The target is a DGC domain protein from Ruminiclostridium hungatei.

Target sequence: MGCCSLKTEGKKRIVYTCSGCCDLGKTSDLLGRKLREEGMALSGCSCLAGIAADIPDLIETAKTADEIICIDGCELSCATRVIEKINIHPKTYILTEYGLKGGNFDVSEKIIDELYSKIFMELKG

Starting binder: SEEIARFISNRVKRHPDVSEEVFEEVAELAKEAMENEDDKELANKIMDRIIDILYEGHEAAKAANG

The two are predicted to dock like this:
Amino acid sequence: MGCCSLKTEGKKRIVYTCSGCCDLGKTSDLLGRKLREEGMALSGCSCLAGIAADIPDLIETAKTADEIICIDGCELSCATRVIEKINIHPKTYILTEYGLKGGNFDVSEKIIDELYSKIFMELKG
Amino acid sequence: SEEIARFISNRVKRHPDVSEEVFEEVAELAKEAMENEDDKELANKIMDRIIDILYEGHEAAKAANG
Repeated sequence: MGCCSLKTEGKKRIVYTCSGCCDLGKTSDLLGRKLREEGMALSGCSCLAGIAADIPDLIETAKTADEIICIDGCELSCATRVIEKINIHPKTYILTEYGLKGGNFDVSEKIIDELYSKIFMELKG
Repeated sequence: SEEIARFISNRVKRHPDVSEEVFEEVAELAKEAMENEDDKELANKIMDRIIDILYEGHEAAKAANG
């Protein structure tokens, strides 16, 4: 059980985030959490570190999803790279492509809502 | 359009302190967003506007109430 949810409320979409230490990483983490909180991704079951550490149950969880998305703060694409190592081709959102520059902004609720609405429109429908 | 309505409702619930005038403007914008949900560029602009006026209304209410 741990961090994973057994809820099956429709499409099994799992979001993984780079969650690095800078403002871009914090933004990626908060966006992923908002996706899960607002029902756009399966709650729980999103431990990127566990996949990188080759934890079998966490890898299996990722492989059973209908859709995997990755939110990466920058073009290094760490979350995407981890997911690709287990032979999954995720849908990737790179925050610097939305005009953000690392080290130059405070992560606010408004910025998160603005980015979230853009990702939401890409995912709905 | 149910997903857009839910998105907007979640935003409204997070800003209960805004004025009735702000809520009325959001309601009109929500209707427009739902009518144009297939035009992603337009819908995004409307959603950005909703976010803007909710945060402006929240800041105004916070300033008034202390």

Every structure and outcome here is computed, and none rests on a binding measurement.

## Variant 1

On the binder's third helix, Ala43 packs against target Met121, while Tyr55 lies against Glu109 and Lys110 and hydrogen-bonds to Asp113 and the Glu109 backbone. What follows from Ala43 to Ser and Tyr55 to Lys?

The variant is predicted to bind worse, and its placement is uncertain. Losing the ring may be costly, though a polar serine beside methionine could also contribute.

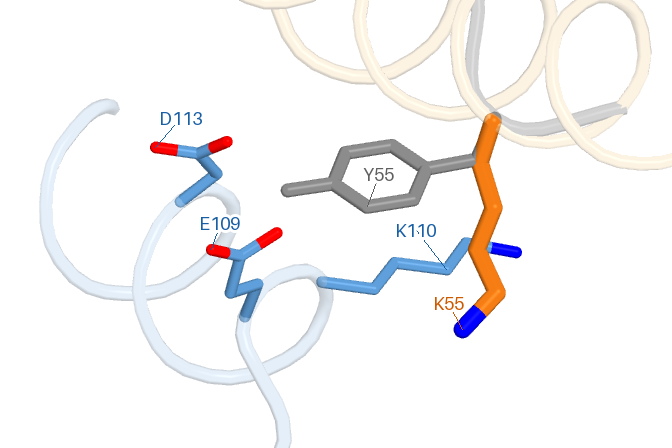
Tyr55 to Lys, overlaid on the parent pose near Glu109, Lys110 and Asp113, with the old side chain gray, the new one orange and target residues blue. In every panel, a dashed line is a polar contact in that particular model; the text goes by what most predictions agree on, which may be fewer bonds.

## Variant 2

Binder Arg11, on the first helix, forms salt bridges with target Glu38 and Asp113 near Lys34, and binder Lys40 grazes Met121 and Glu122. How do Arg11 to Asn, Lys40 to Pro and Tyr55 to Glu fare?

They are expected to hurt, and no reliable complex emerges. Proline may disturb the third helix, and Glu55 would bring negative charge toward target Glu109 and Asp113.

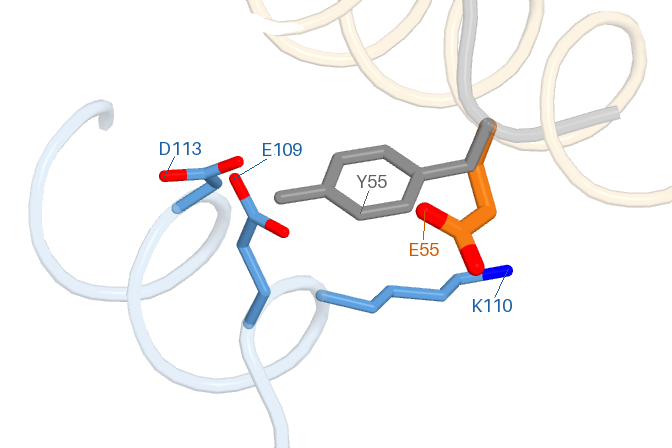
Tyr55 to Glu beside target Glu109, Lys110 and Asp113.

## Variant 3

Binder Phe7 rests on target Tyr116, Ser117 and Phe120, and binder Arg14 sits near the like-charged Lys34. Do Phe7 to Tyr and Arg14 to Lys matter?

The pair is predicted to be neutral and is not kept. Tyr7 retains the same partners, while Lys14 pairs with Asp113 but stays near Lys34. Both mutations largely preserve the original chemistry.

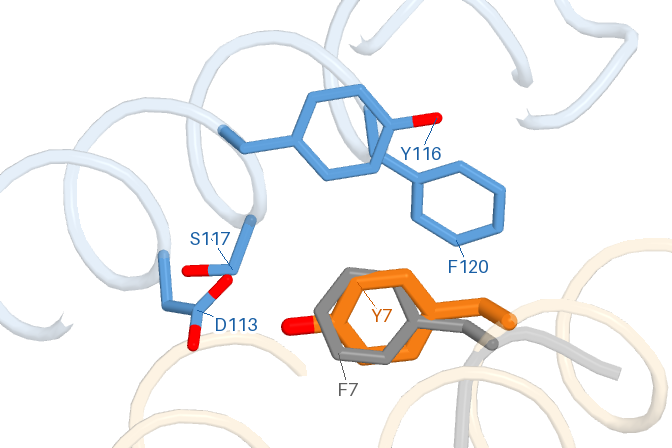
Phe7 to Tyr beside target Tyr116, Ser117 and Phe120.

## Variant 4

Binder Asn44, like Lys40, lies by target Met121. What happens with Arg11 to Ile, Lys40 to Glu and Asn44 to Ile?

These mutations are predicted to be harmless, but the parent sequence stays. Ile11 gives up both salt bridges, Glu40 packs on Met121, and Ile44 meets Lys118 and Met121. Either the bridges are dispensable or added packing offsets their loss.

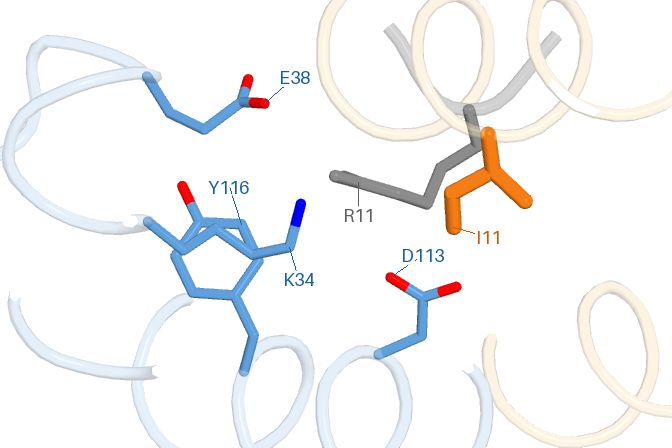
Arg11 to Ile near target Lys34, Glu38 and Asp113.

## Variant 5

Binder Met47 brushes target Ser117 and Met121, Asp48 pairs with Lys118, and Asp52 pairs with Lys110 near Glu114. What of Met47 to Tyr, Asp48 to Tyr and Asp52 to Trp?

This variant is inferior by the score and lacks a dependable pose. Three large rings on one helix may crowd the interface.

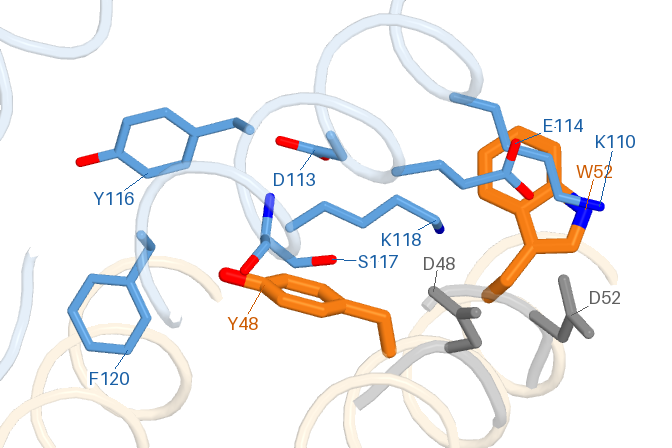
Asp48 to Tyr and Asp52 to Trp, overlaid on the parent pose near target Lys110, Glu114 and Lys118.

## Variant 6

Binder Arg11 and Asp52 both make salt bridges to the target. What is the effect of Arg11 to Glu with Asp52 to Glu?

The combination is predicted to be deleterious, with no settled binding mode. Lengthening Asp52 is conservative, so the likelier cause is Glu11 repelling target Glu38 and Asp113.

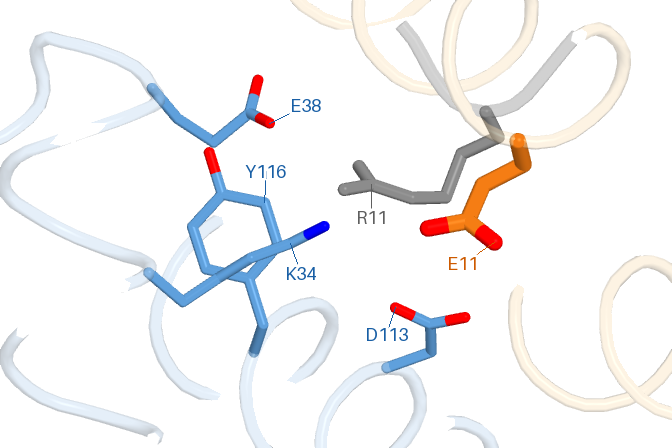
Arg11 to Glu near target Lys34, Glu38 and Asp113.

## Variant 7

Binder Asn10 touches target Glu38, and binder Ile51 packs along Lys110, Asp113 and Glu114. How do Asn10 to Arg, Arg11 to Trp and Ile51 to His compare with the parent sequence?

Binding is predicted to be worse, and the model cannot place the binder reliably. Tryptophan may be too bulky, or histidine may pack less well than isoleucine.

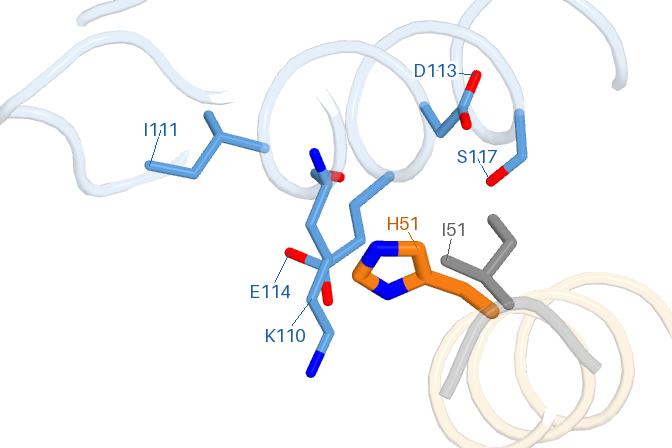
Ile51 to His, overlaid on the parent pose near target Lys110, Asp113 and Glu114.

## Variant 8

Binder Glu3 lies against target Phe120 and Lys124, and Asn44 against Met121. What comes of Glu3 to Leu and Asn44 to Thr?

They are expected to help, and the variant becomes the parent sequence. Leu3 keeps both partners, and Thr44 lightly touches Ser117, Lys118 and Met121. Binder Asn10 and Asp48 gain hydrogen bonds to Glu38 and Ser117, respectively. Leucine plausibly suits the nonpolar Phe120 ring better than a carboxylate does, although neither mutation is tested alone.

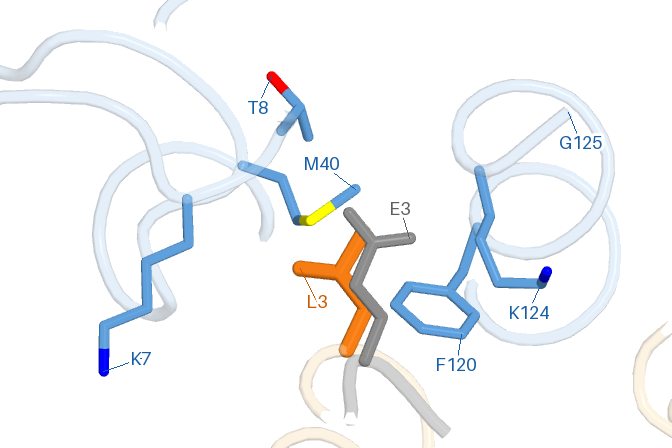
Glu3 to Leu beside target Phe120 and Lys124.

## Variant 9

Binder Phe7 covers target Tyr116, Ser117 and Phe120, while Asp48 bonds to Ser117 and Lys118. Where do Phe7 to Val and Asp48 to Leu lead?

The result is superior by the score, so both carry forward. Val7 still packs on Tyr116 and Phe120, and Leu48 meets Glu114. Binder Arg11 gains hydrogen bonds to Ser117 and the Asp113 backbone, and Arg14 pairs with Asp113, though Asn10 leaves Glu38 and Leu3 loses its packing on Lys124. The smaller valine may let the first helix settle differently.

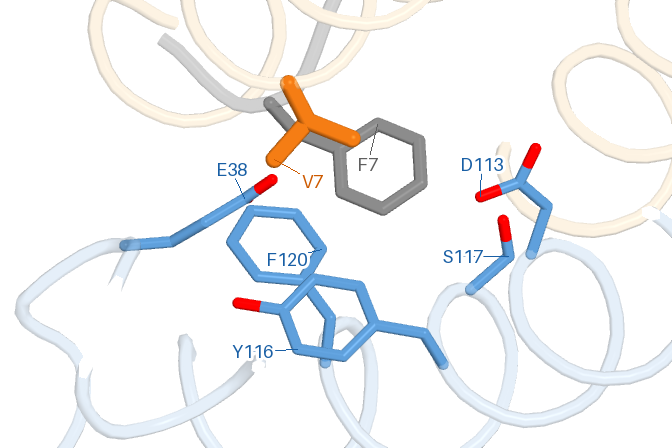
Phe7 to Val near target Tyr116, Ser117 and Phe120.

## Variant 10

Binder Arg6 hydrogen-bonds to the target's Glu38 backbone, and Arg14 bridges Glu109 and Asp113 near Lys34. What do Arg6 to Tyr and Arg14 to Glu do?

Together they are predicted to be very harmful, leaving no trustworthy pose. In this sequence, reversing the charge at position 14 may turn two attractions into repulsions.

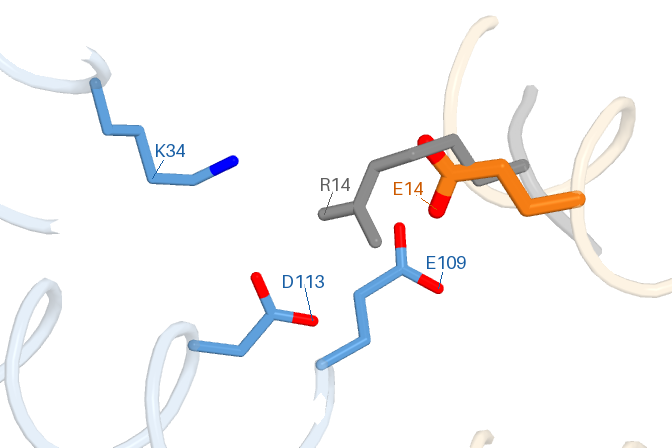
Arg14 to Glu, overlaid on the parent pose near target Lys34, Glu109 and Asp113.

## Variant 11

Binder Arg6 still holds the Glu38 backbone, whereas His58 has no lasting target contact. How does Arg6 to Tyr fare alongside His58 to Ser?

This variant is predicted to bind far better and replaces the parent sequence. Tyr6 keeps the hydrogen bond and adds packing on target Glu38 and Met40. Binder Asn10 regains its bond to Glu38, and Leu48 reaches Lys118. Ser58 makes no lasting contact, so the ring is the likelier contributor, which also casts suspicion on Glu14 in variant 10.

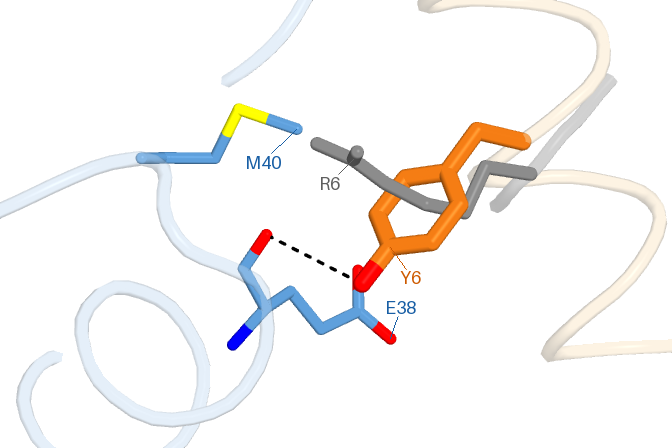
Arg6 to Tyr beside target Glu38 and Met40.

## Variant 12

Binder Val7 sits on target Tyr116 and Phe120, and Ala43 on Met121. What results from Val7 to Leu and Ala43 to Val?

They are expected to hurt badly, and the pose becomes uncertain. Position 7 has accommodated larger rings before, so size alone is a poor explanation there. Position 43 may have little room, since serine also appears in an inferior variant.

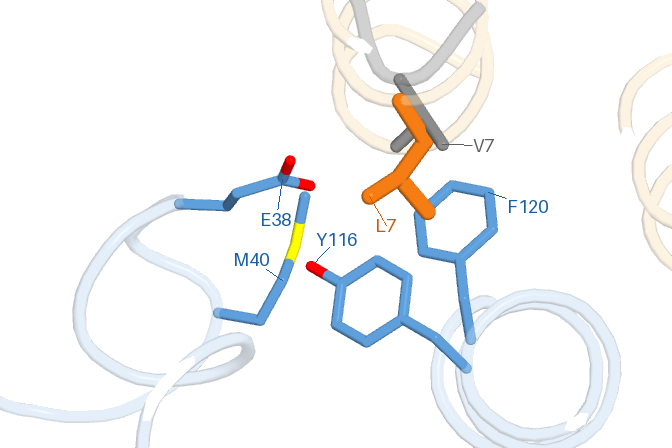
Val7 to Leu, overlaid on the parent pose near target Tyr116 and Phe120.

## Variant 13

Binder Met47 now packs on target Phe120 and Met121, while Tyr55 holds Lys110 and Asp113. What about Met47 to Glu and Tyr55 to Arg?

The variant is far inferior by the score, with no credible placement. Glutamate would put charge against a nonpolar patch, and arginine probably cannot reproduce tyrosine's fit.

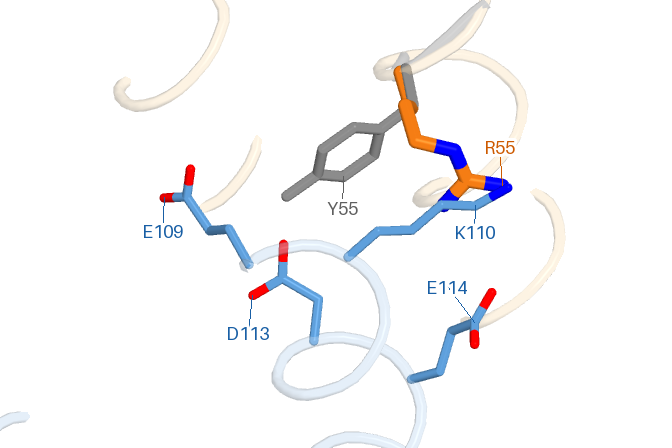
Tyr55 to Arg, overlaid on the parent pose near target Lys110 and Asp113.

## Variant 14

Binder Leu48 lies against target Glu114 and Lys118, and Tyr55 against Lys110. How do Leu48 to Asn and Tyr55 to Asn perform?

Predicted binding is much worse, and no clear pose forms. Asparagine offers little nonpolar surface for the carbon stems of these charged residues, and it favors helices poorly.

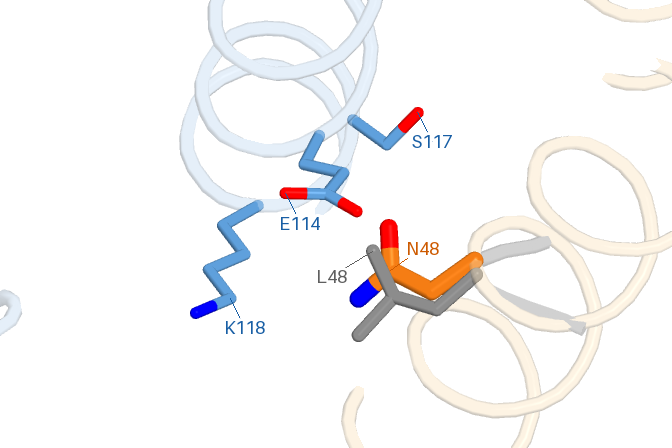
Leu48 to Asn, overlaid on the parent pose near target Glu114 and Lys118.

## Variant 15

Binder Arg14 bridges target Glu109 and Asp113, Asp52 pairs with Lys110 near Glu114, and Phe23, on the second helix, has no lasting target contact. What follows from Arg14 to Glu, Phe23 to Arg and Asp52 to Tyr?

The set is predicted to be beneficial and is adopted. Glu14 pairs with Lys34 despite nearby Glu38 and Asp113, and binder Arg11 recovers its bridge to Glu38 while losing Ser117. Tyr52 only grazes Lys110 but removes a charge beside Glu114, and Arg23 makes no lasting contact. Given variant 10, Glu14 seems to depend on its companions, in a way the contacts do not fully explain.

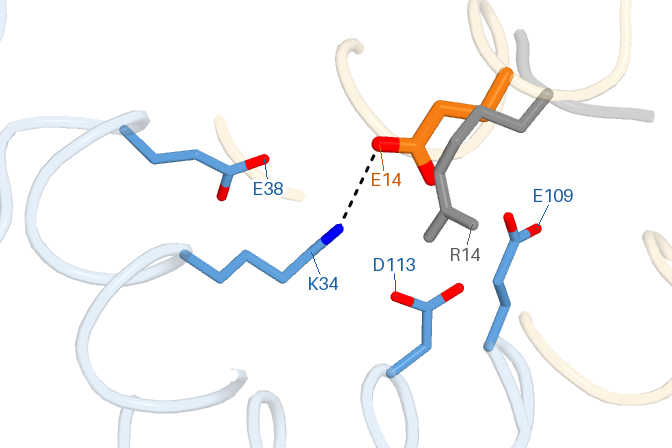
Arg14 to Glu among target Lys34, Glu38, Glu109 and Asp113.

## Variant 16

Binder Leu3 packs on target Phe120 and Lys124, and Glu14 pairs with Lys34. What happens with Leu3 to Tyr and Glu14 to Ser?

The pair is predicted to be strongly deleterious, without a reliable pose. Tyrosine may be too large here, and serine cannot keep the salt bridge.

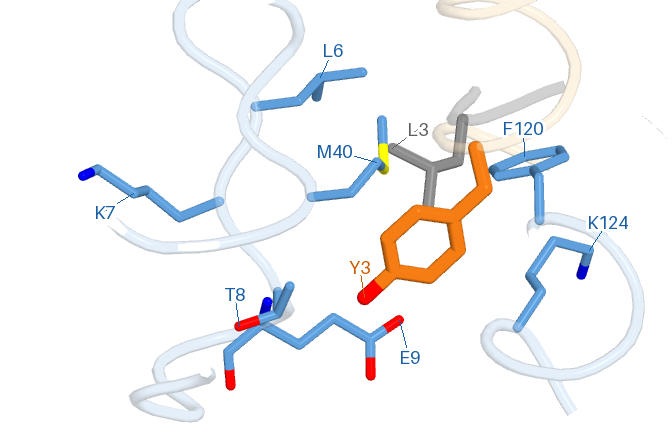
Leu3 to Tyr, overlaid on the parent pose near target Phe120 and Lys124.

## What the target wants

Variant 15 is the best overall, with a confidently modelled interface, and is predicted to bind far better than the starting binder.

Final binder: SELIAYVISNRVKEHPDVSEEVREEVAELAKEAMENEDDKELATKIMLRIIYILYEGSEAAKAANG

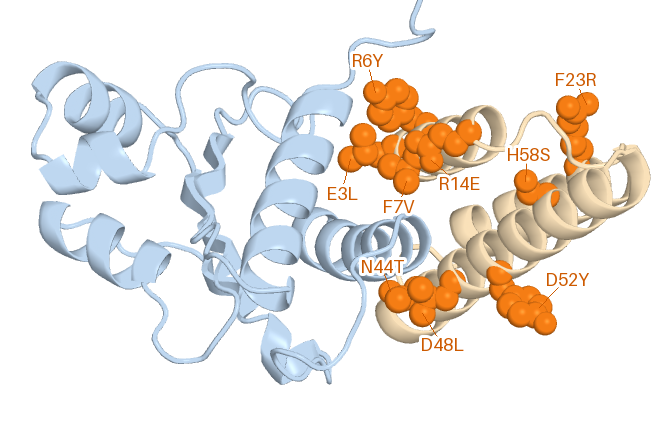
The final complex, with the target pale blue, the binder pale orange and side chains that differ from the start as orange spheres.

The predictions favor nonpolar side chains of modest size over target Tyr116, Phe120 and Met121, supplied by binder Leu3, Ile4, Val7, Ala43 and Met47. Binder Leu48 and Ile51 cover the stretch from Asp113 to Lys118. Tyrosines combine packing with hydrogen bonding, Tyr6 at target Glu38 and Met40, and Tyr55 at Lys110 and Asp113. Charges complete the interface: binder Arg11 meets Glu38 and Asp113, Glu37 meets Lys124, and Glu14, in this context, meets Lys34.

The predictions argue against replacing Tyr55, enlarging Ala43, placing an acid at binder position 11 or 47, and crowding the third helix with rings. Because mutations always come in groups, each of these preferences remains an inference.